The starting design is a nanobody of 113 residues, set against a cyclase.

Target sequence: MSLETNKELIRRFYTEIDAGNIDALDELVDENYLDHSPAPFPGLEASGREGLKQEFRLFWEATPGTHRIEDQVAEGDKVVTRLLCSGTHTGDLPGIPATGNRMEMTATVIHRIENGRIAEKWSDKDVLAMLQQLGVIPAATR

Starting nanobody: EVQLVESGGGVVQPGGSLRLSCVASRITVEDYDMAWYRQTPGNQRDWLATITPGGRTHYADSVKGRFTVSRDNAKNTVYLQMNSLRPEDTALYYCRDVDDDYWGQGTLVTVSS

A model of the two together, with the target as the first chain:
Amino acid sequence: MSLETNKELIRRFYTEIDAGNIDALDELVDENYLDHSPAPFPGLEASGREGLKQEFRLFWEATPGTHRIEDQVAEGDKVVTRLLCSGTHTGDLPGIPATGNRMEMTATVIHRIENGRIAEKWSDKDVLAMLQQLGVIPAATR
Amino acid sequence: EVQLVESGGGVVQPGGSLRLSCVASRITVEDYDMAWYRQTPGNQRDWLATITPGGRTHYADSVKGRFTVSRDNAKNTVYLQMNSLRPEDTALYYCRDVDDDYWGQGTLVTVSS
Repeated sequence: MSLETNKELIRRFYTEIDAGNIDALDELVDENYLDHSPAPFPGLEASGREGLKQEFRLFWEATPGTHRIEDQVAEGDKVVTRLLCSGTHTGDLPGIPATGNRMEMTATVIHRIENGRIAEKWSDKDVLAMLQQLGVIPAATR
Repeated sequence: EVQLVESGGGVVQPGGSLRLSCVASRITVEDYDMAWYRQTPGNQRDWLATITPGGRTHYADSVKGRFTVSRDNAKNTVYLQMNSLRPEDTALYYCRDVDDDYWGQGTLVTVSS
């Protein structure tokens, strides 16, 4: 697969999940998908493609929003995507009742592509900023 | 600057209904996430309902099925229809522009026998 084809797969992945088309992941993600950076909420234990679908259903319902791609680079079988994630907290997250607050969080995600499907993920996310915006952690003073 | 003016609060018996209005100026309510909150003394403001630009609505579990958020874009107004009111619904009710974080001054709802 070309580097551009790999980038296009990742762009399609974010387009589909932002549209709520979670079942599209059956075409885009390997059944044995491995996430090395699972969501930091208690009780959310995802395994494989089905675990990823469960995670996105939770966030789709709890924090409807979008993943805006700010930048992409690709090398070998990996794509790195720099994201601005945004949403509104209108459903409960584990341990965090809905606040109605707007959220924005930056993320950098590495996906490994195998046989035309997303096979692995590593990510770093600004969870501190998210928790501050939800009022779980006090905002930094300026 | 943005102004949000709530109205429609009052005294009502348990089981009764009220319709709150939020008239906005200097924003178009159709373009923003607009929400309702309420506050009792000594507590934080509780989120109740949101209506998005596309018209999708979201509700807190405590009011789902009893409260309905809607808007009239021609009047630049957001509504909260409150049915089956209970004494615990007694609070100061606020309208919010979520995207810009503007709040109205609130309208008082009292539910008492």

Residues are numbered sequentially along each chain, not by an antibody scheme. All structures and binding changes here come from computation, with nothing measured at the bench.

The nanobody leans on its framework as well as its loops. Its W47 packs on the target's T90, A98, T99 and G100, and its Y37 hydrogen-bonds to the backbone of target T99. In CDR1, D33 hydrogen-bonds to target T88, and in CDR2, H58 rests on target T90. The CDR3 residues R96, V98 and D99 meet the target's strand at N101 and R102. Every swap is made in the nanobody, on the running best.

## Step 1: T50N and R96H

The nanobody's T50, in CDR2, grazes target T90, and its R96 hydrogen-bonds to target N101. Is the T50N/R96H variant predicted to bind less well than the running best?

Yes, far less well, and it finds no reliable placement on the target. Histidine may be too short to reach N101, but either swap could be responsible.

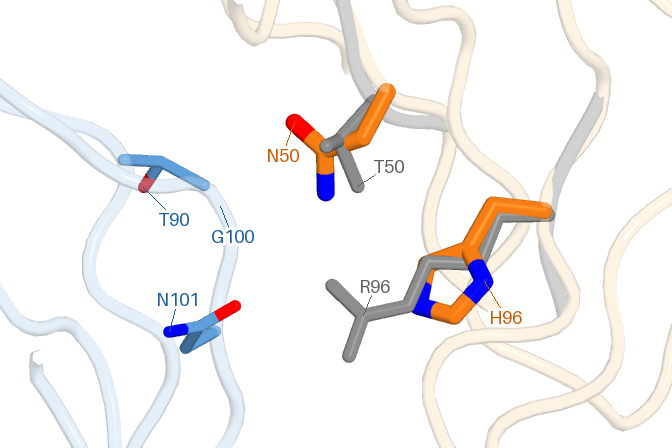
R96H and T50N, laid onto the earlier design's pose near target T90, G100 and N101, with old side chains gray, new ones orange and target residues blue. Here and below, any dashes link polar atoms that lie close in one sampled model; some don't hold up in repeat predictions, and the text doesn't count them.

## Step 2: T50G and R56P

In CDR2, T50 brushes target T90 and R56 brushes target W60. Are T50G and R56P together predicted to be harmful or helpful?

Very harmful, apparently, leaving the complex poorly defined. Glycine frees the backbone and proline constrains it, so either might reshape CDR2 even where contacts are light.

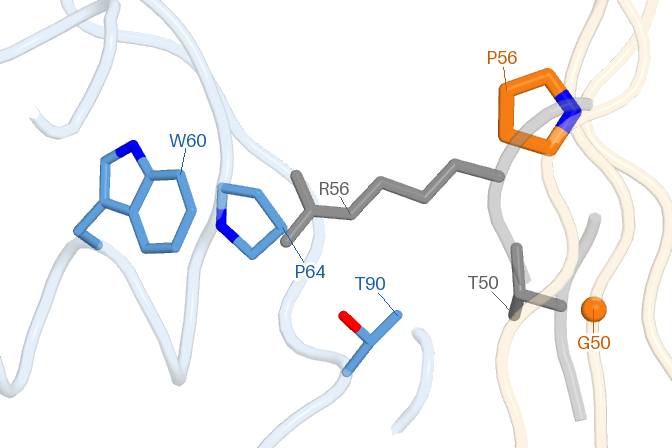
R56P and T50G with target W60, P64 and T90.

## Step 3: T28I and D99N

The nanobody's T28, in CDR1, has no steady contact, while its D99 forms a salt bridge with target R102. Would weaker binding be expected from T28I with D99N?

No, comparable binding is predicted, and the starting design stays. I28 makes no lasting contact either, and the neutral N99 only skims R102. The salt bridge seems dispensable here, as solvent-exposed ones often are.

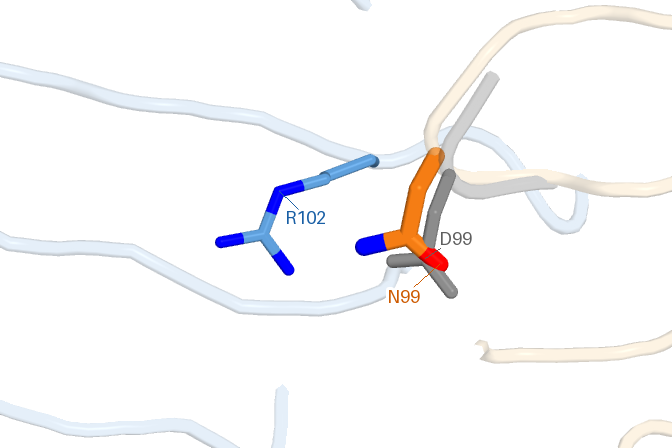
D99N beside target R102.

## Step 4: R56Y and V98I

The nanobody's R56 lightly touches target W60, and its V98 packs on target N101 and R102. If we swap in R56Y and V98I, is the modelled hold any different?

Yes, the model has it losing hold badly, with no dependable pose. Isoleucine's extra carbon could crowd the strand, or tyrosine could be a poor substitute for flexible, charged arginine.

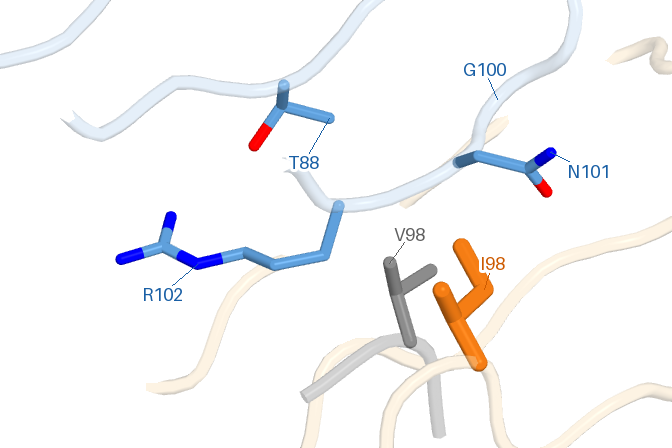
V98I with target T88, G100, N101 and R102.

## Step 5: T52L and G54N

Neither T52 nor G54, both in CDR2, touches the target consistently. Do T52L and G54N compromise predicted binding?

They don't; they strengthen it in the model, and both are carried forward. L52 packs on target P64, whose nonpolar ring suits leucine, while N54 makes no steady contact. Nearby, the nanobody's T50 now packs on target T90, and its R56 hydrogen-bonds to the backbone of target W60. CDR2 seems to sit more snugly, though neither swap is tested alone.

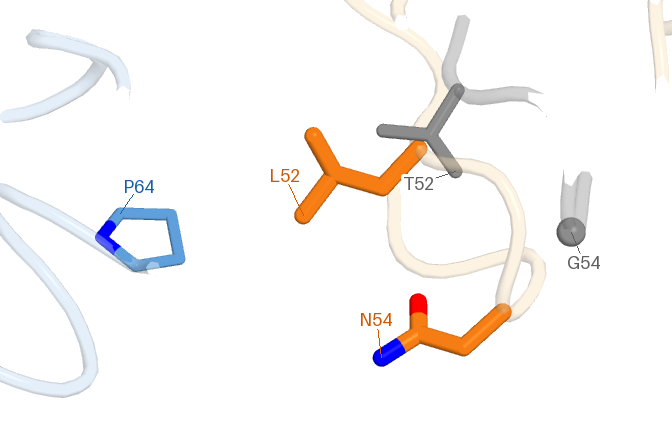
T52L and G54N with target P64.

## Step 6: D33N and D99F

In the running best, D33 hydrogen-bonds to target T88, and both D33 and D99 form salt bridges with target R102. Is the D33N/D99F variant expected to bind less well?

Yes, much less well, and no convincing pose emerges. Removing both negative charges beside R102 may be too much, or the phenylalanine may simply not fit.

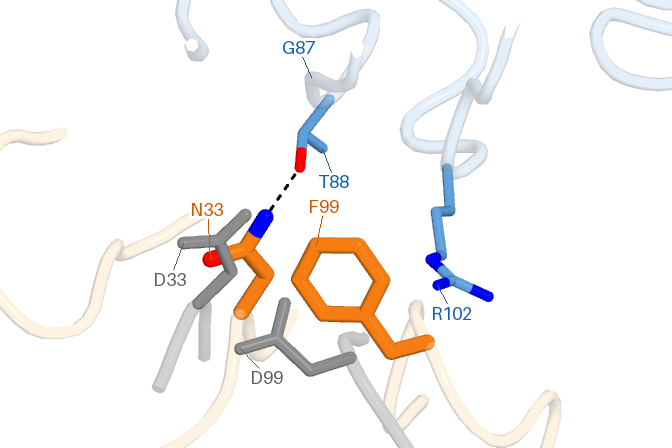
D99F and D33N with target G87, T88 and R102.

## Step 7: D33P and V98L

The nanobody's D33 engages target T88 and R102, and its V98 packs on R102. Does the prediction make D33P with V98L harmful or helpful?

Severely harmful, it seems, with the nanobody's position left uncertain. Proline could distort CDR1, and leucine, which branches farther out than valine, could sit badly against the strand. The two effects cannot be separated.

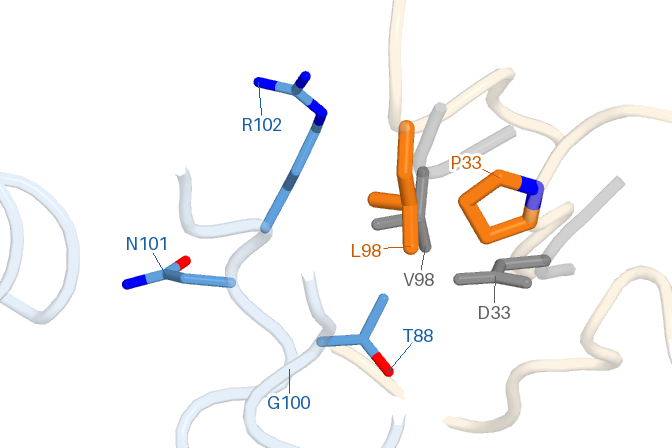
V98L and D33P with target T88, G100, N101 and R102.

## Step 8: H58F

The nanobody's H58 now packs on target P64 and T90. Would the H58F variant be expected to bind less well than the running best?

No, better binding is predicted, and F58 is kept. It preserves those contacts and also packs on target E61. A slightly larger, nonpolar ring probably fits better against proline, threonine's methyl group and the carbon stem of glutamate.

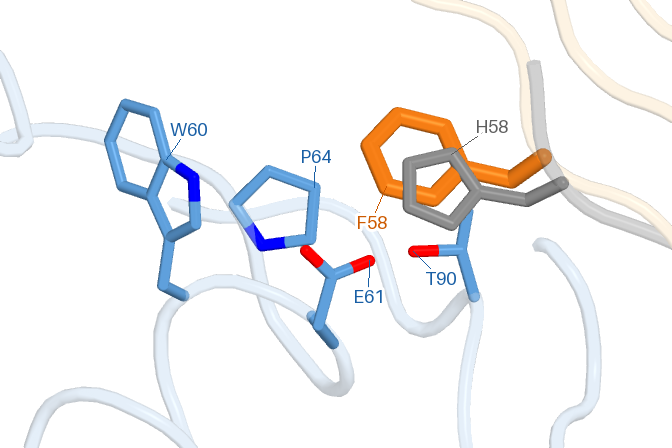
H58F with target W60, E61, P64 and T90.

## Step 9: T28I

The nanobody's T28 still has no regular partner on the target. With T28I alone, is it predicted to hold on any differently?

Not really; the computed hold is much as before, and the swap is not kept. I28 also stays clear of the target, and a hydrophobic group presumably gains nothing without a surface to cover.

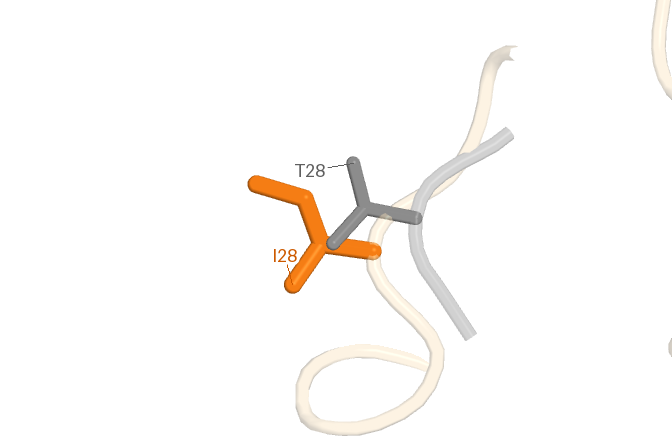
T28I, with no target residue close enough to be drawn.

## Step 10: V98H

The nanobody's V98 lies against target N101 and R102. Does V98H compromise modelled binding?

Yes, predicted binding is badly compromised, and the variant has no trustworthy pose. This single swap suggests a tight space that suits small, nonpolar valine. Crowding would also fit the losses with isoleucine and leucine, although each came with another swap.

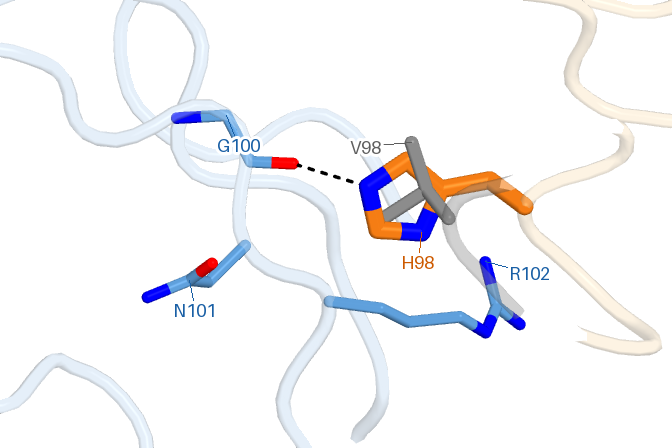
V98H with target G100, N101 and R102.

## Step 11: F58Y

The nanobody's F58 packs on target E61, P64 and T90. Is the F58Y variant predicted to bind less well than the running best?

Yes, by a wide margin. Y58 still covers P64 and T90 but leaves E61, and the nanobody's R56 loses its hydrogen bond to the backbone of target W60. The added hydroxyl probably lacks room and pushes CDR2 away from the helix.

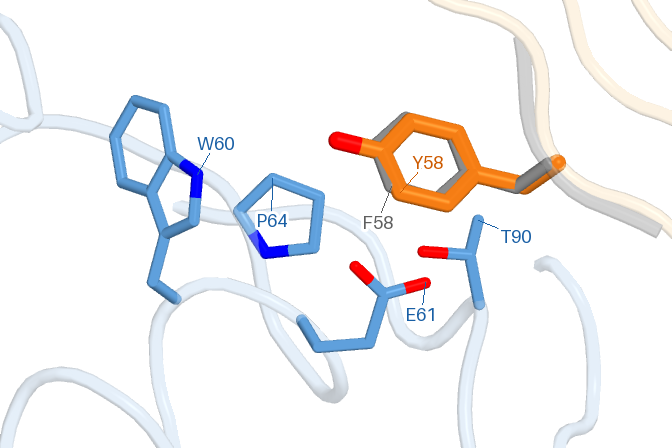
F58Y with target W60, E61, P64 and T90.

## Step 12: L52Y and F58Y

The nanobody's L52 rests on target P64, and its F58 on E61, P64 and T90. Is L52Y with F58Y computed to be harmful or helpful?

Strongly harmful, apparently, and the complex no longer takes a clear shape. Two tyrosines may crowd P64. Since F58Y is costly alone, however, this shows only that L52Y does not rescue it.

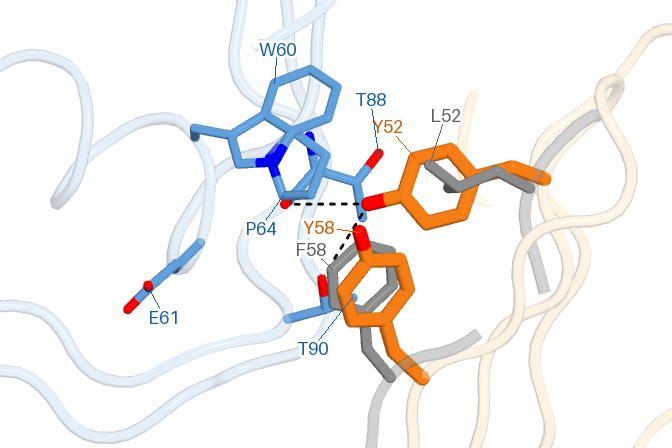
F58Y and L52Y with target W60, E61, P64, T88 and T90.

## Step 13: D33V

In the running best, D33 hydrogen-bonds to target T88. Would weaker binding be expected with D33V?

No, stronger binding is predicted, and V33 joins the running best. Valine makes only glancing contact with T88, so contacts do not explain the gain. Perhaps partly burying aspartate costs more than its hydrogen bond repays. The earlier losses with D33N and D33P may therefore reflect their partner swaps or the new side chains, rather than a need for aspartate.

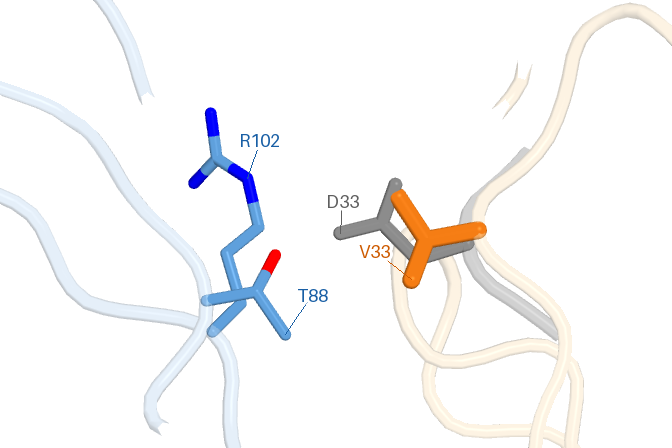
D33V with target T88 and R102.

## Step 14: R96L

The nanobody's R96 hydrogen-bonds to target N101. If we swap in R96L, does the predicted hold change?

Yes, it loses much of its hold in the model. L96 has no steady contact. The nanobody's Y37 also loses its hydrogen bond to the backbone of target T99, and its F58 leaves target E61. Arginine's long, polar side chain seems to steady the whole interface, which would also fit the loss when histidine replaces it in step 1.

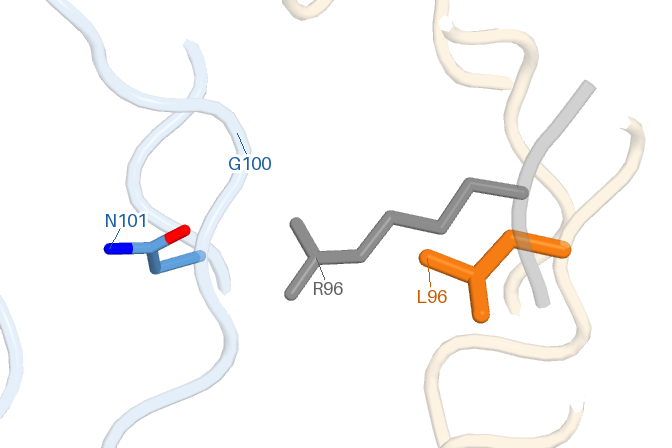
R96L with target G100 and N101.

## Step 15: R56F

The nanobody's R56 now packs on target W60, hydrogen-bonds to its backbone and forms a salt bridge with target E61. Does R56F compromise predicted binding?

Yes, computed binding falls sharply. F56 still packs on W60 but can make neither polar interaction. Packing alone appears insufficient here. Proline and tyrosine also lack arginine's charge, though their paired trials come when R56 only brushes the target.

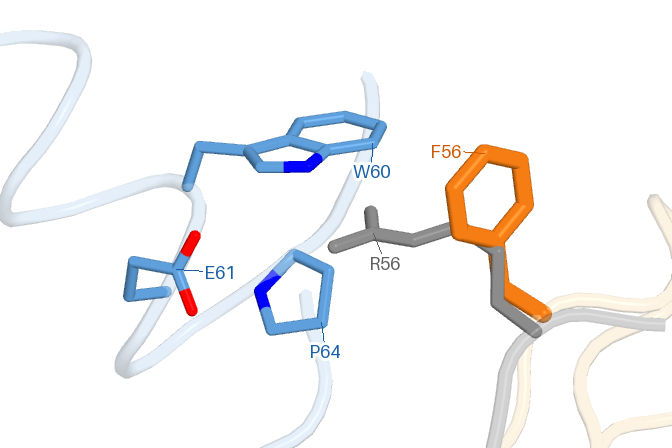
R56F with target W60, E61 and P64.

## Step 16: D99S

By now, the nanobody's D99 only grazes target R102. Is the D99S variant expected to bind less well than the running best?

Yes, less well, though the predicted loss is not a large one, and D99 stays. S99 grazes R102 too, so the contacts offer no explanation. Lost charge is not a sure answer either, because asparagine is tolerated in the earlier design of step 3.

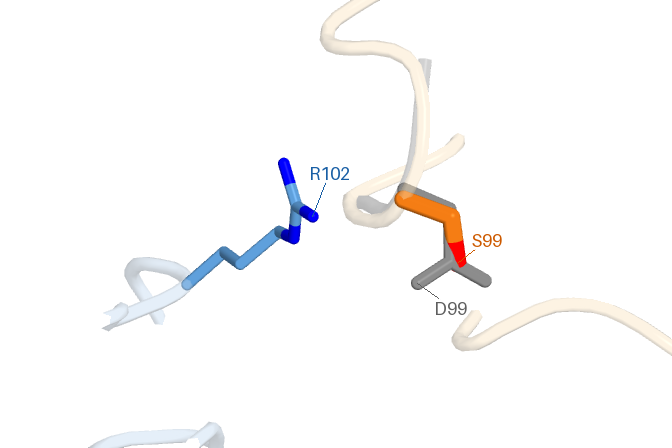
D99S beside target R102.

## The design overall

The best design carries D33V, T52L, G54N and H58F. It is predicted to bind far better than the start, with a confidently modelled interface.

Final nanobody: EVQLVESGGGVVQPGGSLRLSCVASRITVEDYVMAWYRQTPGNQRDWLATILPNGRTFYADSVKGRFTVSRDNAKNTVYLQMNSLRPEDTALYYCRDVDDDYWGQGTLVTVSS

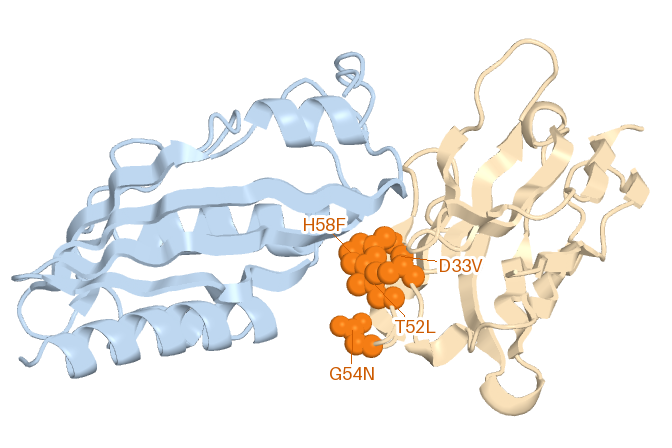
The whole final complex, with the target pale blue, the nanobody pale orange and side chains that differ from the start as orange spheres.

## What the target wants

The predictions favor nonpolar packing around the target's P64 and T90, supplied by the nanobody's L52 and F58 with support from T50. They also favor two arginines: R56, for the target's W60 backbone and E61, and R96, for its N101. Compact valine suits nanobody position 98, against target N101 and R102, and is preferred to aspartate at position 33.

The framework's W47 and Y37 complete the interface around target T90 and A98 to G100, though neither is varied. Also untested is the nanobody's D61, which remains near the like charge of target D92.

The predictions argue against tyrosine at nanobody position 58, larger side chains at 98, hydrophobic replacements for either arginine, and serine at 99. Proline at 33 or 56 and asparagine or glycine at 50 are suspect, but appear only in paired swaps. Isoleucine at 28, away from the target, brings no predicted benefit.